# Editing a minibinder against a GIY-YIG domain-containing protein

Target, a GIY-YIG domain-containing protein from the FCB group: MPFWVYILKSRTEDRYYIGSTQNLKKRLEEHNSKKKRWTSRFQPWEIMYSEAFSNRGEAVKRERMLKSKEGIKEKLQIIEKSNQVEHP

Starting binder: MSAEKLLEDFKNVMKEGTKDDAENFMMNTKFPEMAELLAKLEKASPETRRIIRKLKRLSKKYRRKYQ

This is the structural model for those sequences.
Amino acid sequence: MPFWVYILKSRTEDRYYIGSTQNLKKRLEEHNSKKKRWTSRFQPWEIMYSEAFSNRGEAVKRERMLKSKEGIKEKLQIIEKSNQVEHP
Amino acid sequence: MSAEKLLEDFKNVMKEGTKDDAENFMMNTKFPEMAELLAKLEKASPETRRIIRKLKRLSKKYRRKYQ
Repeated sequence: MPFWVYILKSRTEDRYYIGSTQNLKKRLEEHNSKKKRWTSRFQPWEIMYSEAFSNRGEAVKRERMLKSKEGIKEKLQIIEKSNQVEHP
Repeated sequence: MSAEKLLEDFKNVMKEGTKDDAENFMMNTKFPEMAELLAKLEKASPETRRIIRKLKRLSKKYRRKYQ
């Protein structure tokens, strides 16, 4: 079973959320539910990027990299590519 | 974004959010950098300067707790 690293994009604000999970669909539903008070301000969320790993440690390491200063360039590249695909 | 709004959001994420939520908040707001920038604008009212100093203390406290 894969471990997923994901980036969510808020549809209401210019805001992103990075996390990891074993179930992308369930995690997205949780972020869009009324139960999670802090993130509910930015609903709805949509998945803009996901990446699979066979190992939890590798997924956690990737998540930390994307959240860090060292990973900011790659994070911005991922975000930019995803926005280009949406060609409105 | 005002200093008051940033402080309120920080309080909310520290009170209601998970560790992941706090990490994402710090990333999205660039909280340490924003607190430093706001401190350089200390020509604002004494009230605003007090809020900025509190943000700097909370940013440091967050790093020790979750880093």

All structures here are predicted, and each outcome is a computed assessment of the interface, not a measurement.

## Trial 1: Met20 and Tyr23

With methionine in place of Asp20 and tyrosine in place of Glu23, the binder underperforms badly in silico. Both acids, on helix 2, form salt bridges with target Lys67 in the parent sequence. Neutral replacements cannot, which may explain why no reliable pose emerges.

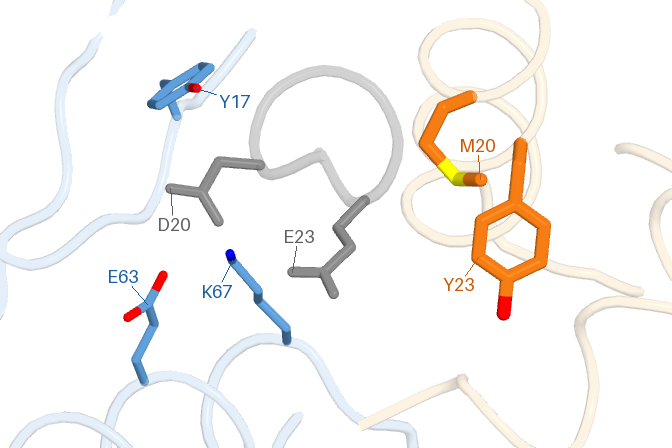
Met20 and Tyr23 overlaid on the parent pose near target Glu63 and Lys67, with old side chains gray, new ones orange and target residues blue. Dashes in these pictures mark polar contacts in a single prediction; the description keeps to bonds found in a majority of the models.

## Trial 2: Asp17, Asp23 and Thr33

Aspartate in place of Gly17, aspartate in place of Glu23 and threonine in place of Glu33 make the modelled interface deteriorate sharply. In the parent, loop residue Gly17 grazes target Trp38, while Glu23 and Glu33 pair with target Lys67 and Lys69. Shortened reach or lost charge could matter, but the pose is too uncertain to tell.

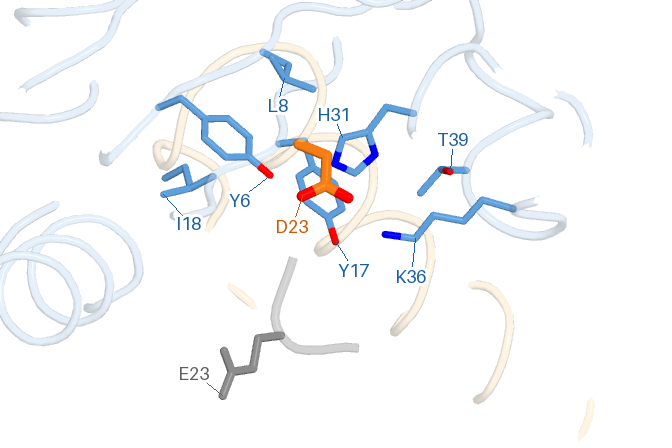
Asp23 overlaid on the parent pose, with target residues including Tyr17 and Ile18.

## Trial 3: Pro21 and Gln23

Proline in place of Asp21, with glutamine in place of Glu23, underperforms severely and yields no dependable pose. Asp21 hydrogen-bonds to target Tyr17 and rests against target Trp38. Proline may disturb helix 2, and glutamine lacks the charge for the Lys67 bridge.

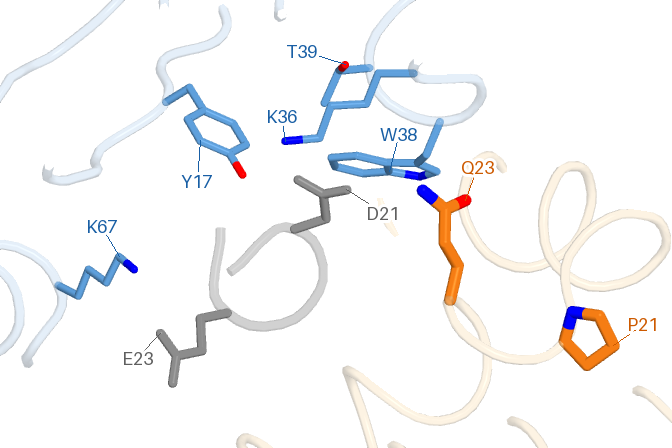
Pro21 and Gln23 overlaid on the parent pose near target Tyr17, Trp38 and Lys67.

## Trial 4: Ile21

Isoleucine in place of Asp21 leaves performance essentially unchanged. The hydrogen bonds to target Tyr17 give way to a glancing contact, and the pose shifts. New packing of binder Lys5 on target Arg41 and binder Tyr66 on target Lys67 may compensate. The parent sequence stays.

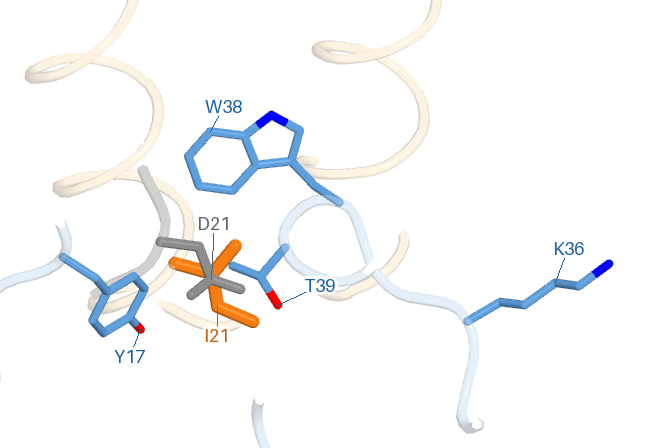
Ile21 beside target Tyr17 and Trp38.

## Trial 5: Glu5, His16 and Leu24

The modelled interface deteriorates greatly with glutamate in place of Lys5, histidine in place of Glu16 and leucine in place of Asn24. On helix 1, Lys5 sits near the like-charged target Arg41 and Glu16 brushes target Arg37. On helix 2, Asn24 hydrogen-bonds to the backbone of target Ile18, which leucine's side chain cannot do. No convincing pose remains to separate these effects.

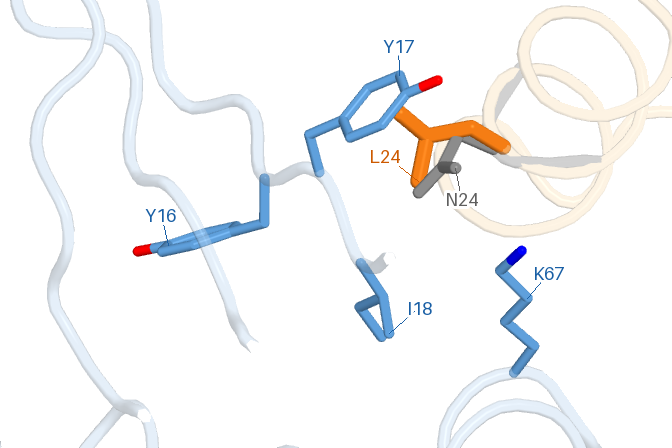
Leu24 overlaid on the parent pose near target Tyr17 and Ile18.

## Trial 6: Glu21 and Ser27

Glutamate in place of Asp21 and serine in place of Met27 perform on a par with the parent sequence, which is retained. In a shifted pose, Glu21 trades hydrogen bonding for packing against target Tyr17, Trp38 and Thr39. Ser27, on helix 2, loses methionine's contact with target Ile18, but its backbone hydrogen-bonds to target Lys75. Salt bridges gained on helix 1 may offset those lost on helix 2.

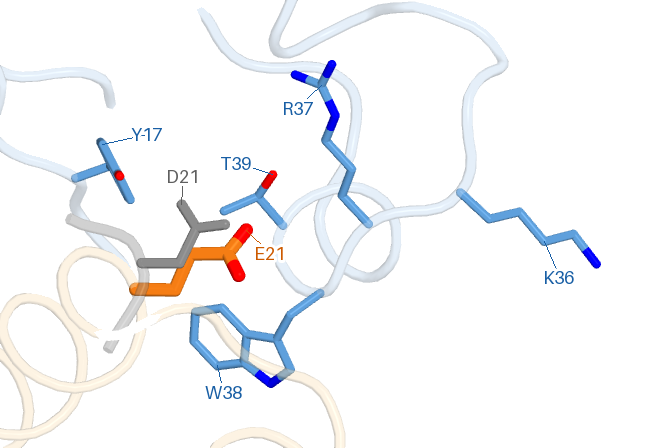
Glu21 beside target Tyr17, Trp38 and Thr39.

## Trial 7: Ser24

Serine in place of Asn24 underperforms dramatically, with no trustworthy pose. This lone edit shows that polarity is not enough. Serine is probably too short both to lie against target Tyr17 and to reach the Ile18 backbone.

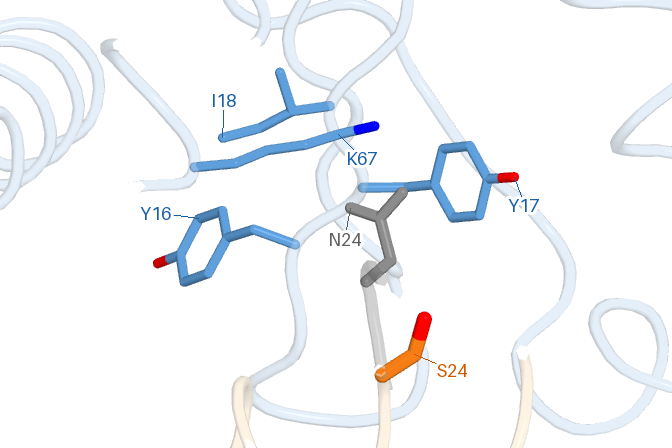
Ser24 overlaid on the parent pose near target Tyr17 and Ile18.

## Trial 8: Glu5, Lys20 and Asp47

Glutamate in place of Lys5, lysine in place of Asp20 and aspartate in place of Glu47 together underperform in silico. Lys20 would face a like charge in its former partner, target Lys67, whereas Glu5 might be expected to suit target Arg41. Glu47, on helix 3, has no stable contact to lose. With the pose unresolved, the cause stays open.

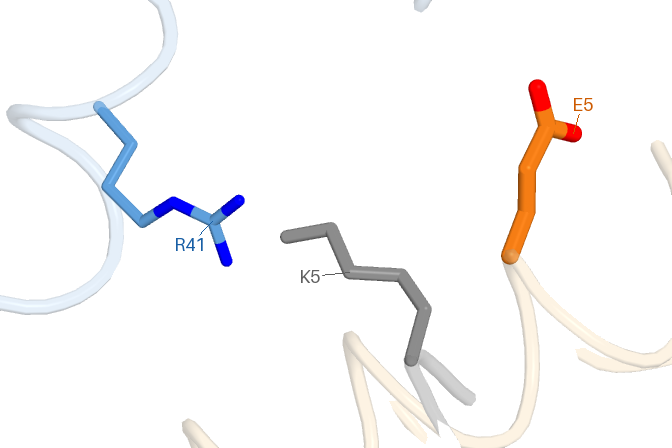
Glu5 overlaid on the parent pose near target Arg41.

## Trial 9: Leu28 and Ala36

With leucine in place of Asn28 and alanine in place of Glu36, both on helix 2, the modelled interface improves. Leu28 gives up a hydrogen bond to the backbone of target Tyr16 and leans on target Arg15, while position 36 makes no lasting contact either way. Binder Asp9 gains a salt bridge with Arg15, and binder Glu33 loses its own with Lys69. Both edits enter the parent sequence, though neither can be credited alone.

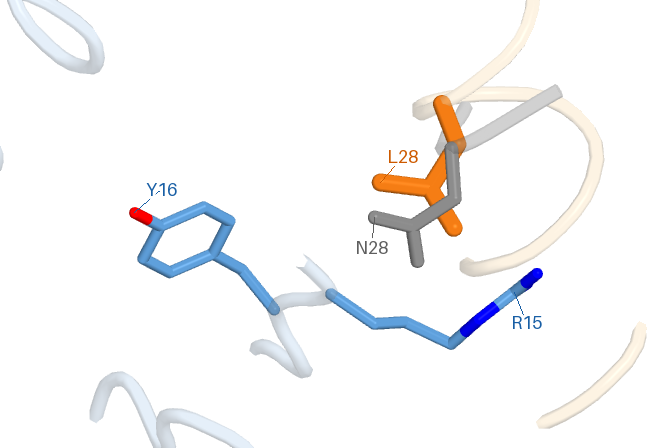
Leu28 beside target Arg15 and Tyr16.

## Trial 10: Gly12 and Asn28

Glycine in place of Asn12 and asparagine in place of Leu28 outperform the parent sequence and are carried forward. Gly12, on helix 1, gives up most of the packing against target Arg41. Asn28 recovers the bond to the Tyr16 backbone while still touching Arg15, plausibly combining shape fit with polar pairing.

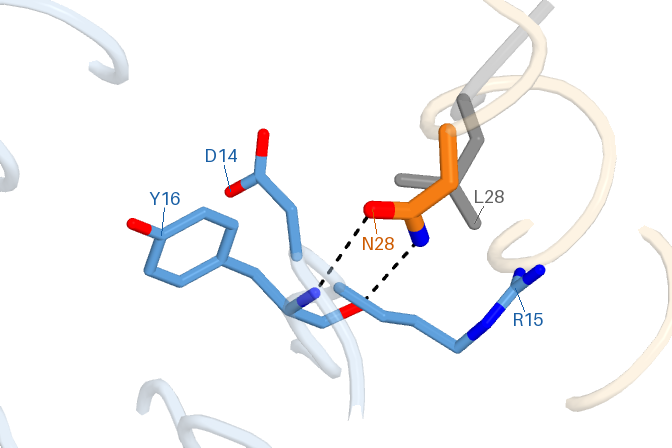
Asn28 beside target Arg15 and Tyr16.

## Trial 11: Trp21 and Phe24

Tryptophan in place of Asp21 and phenylalanine in place of Asn24 cause a steep deterioration, leaving no credible pose. The original residues hydrogen-bond to target Tyr17 and Ile18, respectively. Two large rings probably crowd this strand as well as removing those bonds.

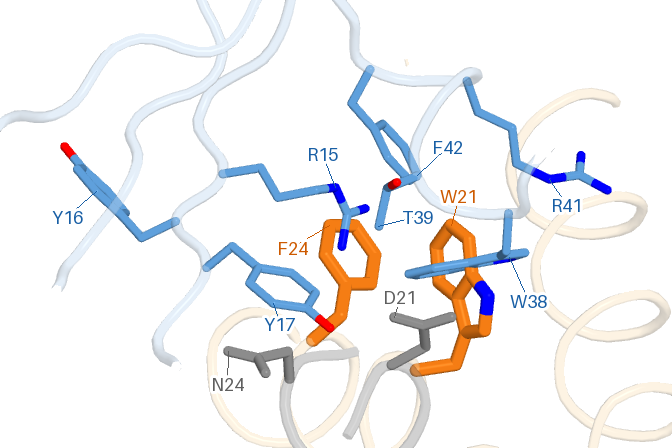
Trp21 and Phe24 overlaid on the parent pose near target Tyr17 and Trp38.

## Trial 12: Leu28

On its own, leucine in place of Asn28 underperforms. It keeps the contact with target Arg15 but forfeits the Tyr16 backbone bond, and binder Asp20 loses its bridge to Lys67. The gain in trial 9 may therefore have come from Ala36, or depended on having Asn12.

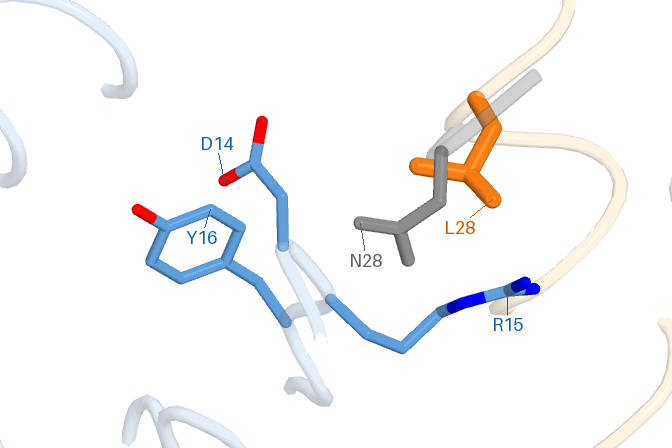
Leu28 near target Asp14, Arg15 and Tyr16.

## Trial 13: Leu27, Met30 and Gly61

The modelled interface improves with leucine in place of Met27, methionine in place of Lys30 and glycine in place of Lys61. Leu27 keeps target Lys67 but leaves Ile18. Position 30, on helix 2, loses a salt bridge with target Asp14, and position 61, on helix 3, a faint contact with target Lys69. Binder Asn28 gains a hydrogen bond to target Lys75, although the contacts, mostly losses, hardly explain the result. All three edits are kept.

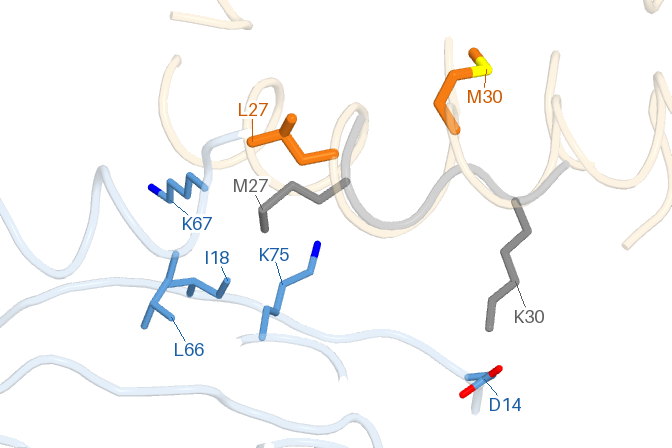
Leu27 and Met30 with target residues including Asp14, Ile18 and Lys67.

## Trial 14: Thr9

Threonine in place of Asp9 underperforms by a wide margin, and the pose becomes uncertain. Asp9, on helix 1, forms a salt bridge with target Arg15 despite lying near target Glu13. Losing that attraction seems to cost more than relieving the repulsion repays.

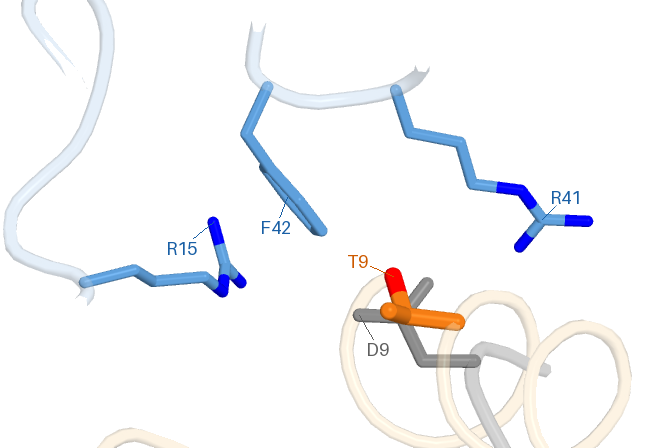
Thr9 near target Arg15, Arg41 and Phe42.

## Trial 15: Asn12, Met27 and Phe30

Asparagine in place of Gly12, methionine in place of Leu27 and phenylalanine in place of Met30 outperform in silico, giving a new parent sequence. Asn12 settles against target Trp38 and Arg41. Flexible Met27 extends its packing from target Lys67 to Ser68 and Ile72, and its backbone hydrogen-bonds to Lys75. Phe30 makes no persistent contact. Fuller packing may contribute, but no edit is isolated.

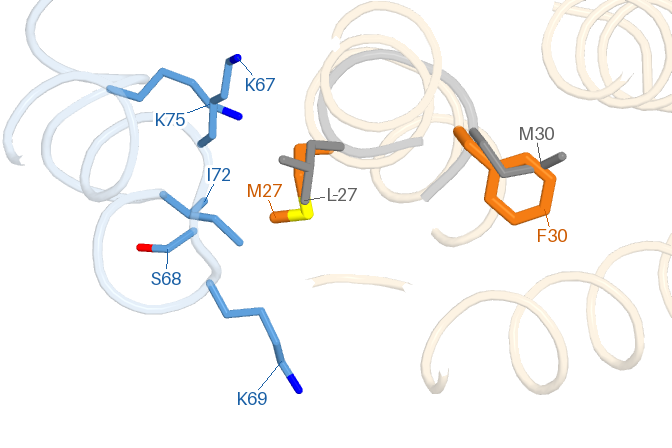
Met27 and Phe30 with target Lys67, Ser68, Ile72 and Lys75.

## Trial 16: Lys61

Lysine in place of Gly61 improves the modelled interface and is adopted. Neither residue steadily touches the target, and binder Asp9 and Asn12 lose their packing on Trp38, so contacts offer no explanation. Lysine favors helices more than glycine does and may steady helix 3.

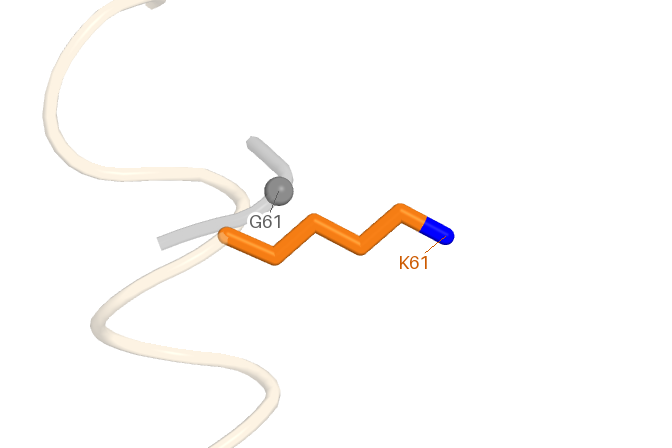
Lys61, with no target residue close enough to draw.

## Trial 17: Gln9

With glutamine in place of Asp9, the binder underperforms. The salt bridge with target Arg15 becomes a hydrogen bond, and binder Thr29 adds another to Arg15. Together with the threonine result, this suggests that neutral polar groups cannot stand in for the charge.

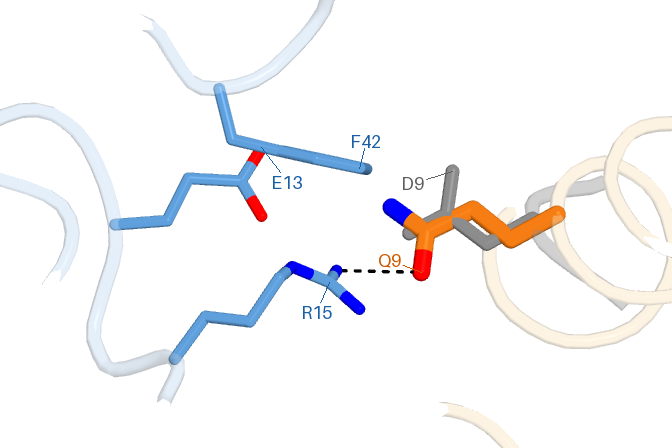
Gln9 beside target Glu13, Arg15 and Phe42.

## Trial 18: Tyr20, Trp23 and Tyr28

Tyrosine in place of Asp20, tryptophan in place of Glu23 and tyrosine in place of Asn28 make the modelled interface deteriorate drastically. Asp20 is only marginally engaged in this parent, but Glu23 pairs with target Lys67, and Asn28 bonds to target Tyr16 and Lys75. Added bulk and lost polar pairings could both explain the lack of a reliable pose.

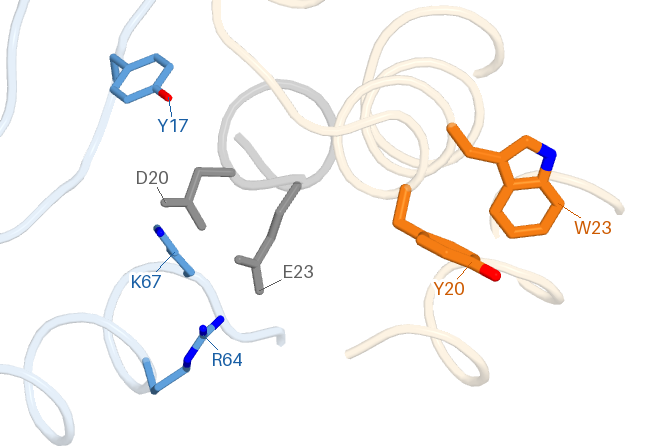
Tyr20 and Trp23 overlaid on the parent pose near target Tyr17, Arg64 and Lys67.

## What the target wants from a binder

The best design, from trial 16: MSAEKLLEDFKNVMKEGTKDDAENFMMNTFFPEMAALLAKLEKASPETRRIIRKLKRLSKKYRRKYQ

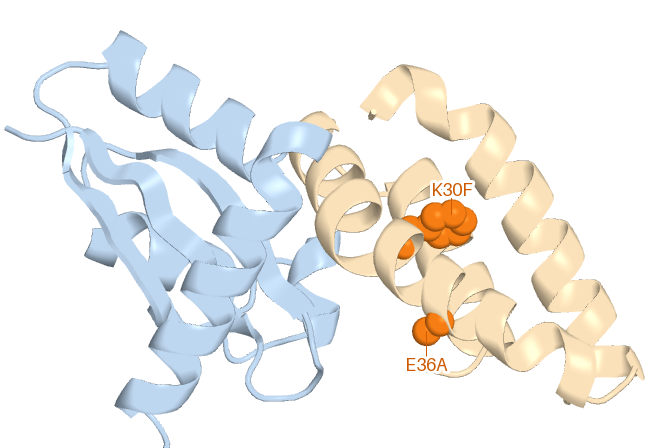
The final complex, with the target pale blue, the binder pale orange and side chains that differ from the start as orange spheres.

This design far outperforms the start in silico, with a confidently predicted interface. Yet it differs only by Phe30 and Ala36, neither in steady contact with the target, so their benefit is presumably indirect.

The predictions favor asparagine at binder positions 24 and 28, hydrogen-bonding to the target's strand backbone at Ile18 and Tyr16, and aspartate at position 9, facing target Arg15. Single edits support all three. Glu23, paired with target Lys67, also looks worth keeping, though it is only ever replaced alongside other residues.

Around these anchors, binder Val13 and Phe25 provide hydrophobic cover for target Trp38, Met27 lies against target Lys67 and Ser68, and Glu16 pairs with target Arg41. Position 21 tolerates isoleucine as well as aspartate, and position 61 prefers lysine to glycine.

The predictions argue against neutralizing Asp9, shortening Asn24, and combinations that put proline or large aromatic rings into positions 20 to 24 of helix 2.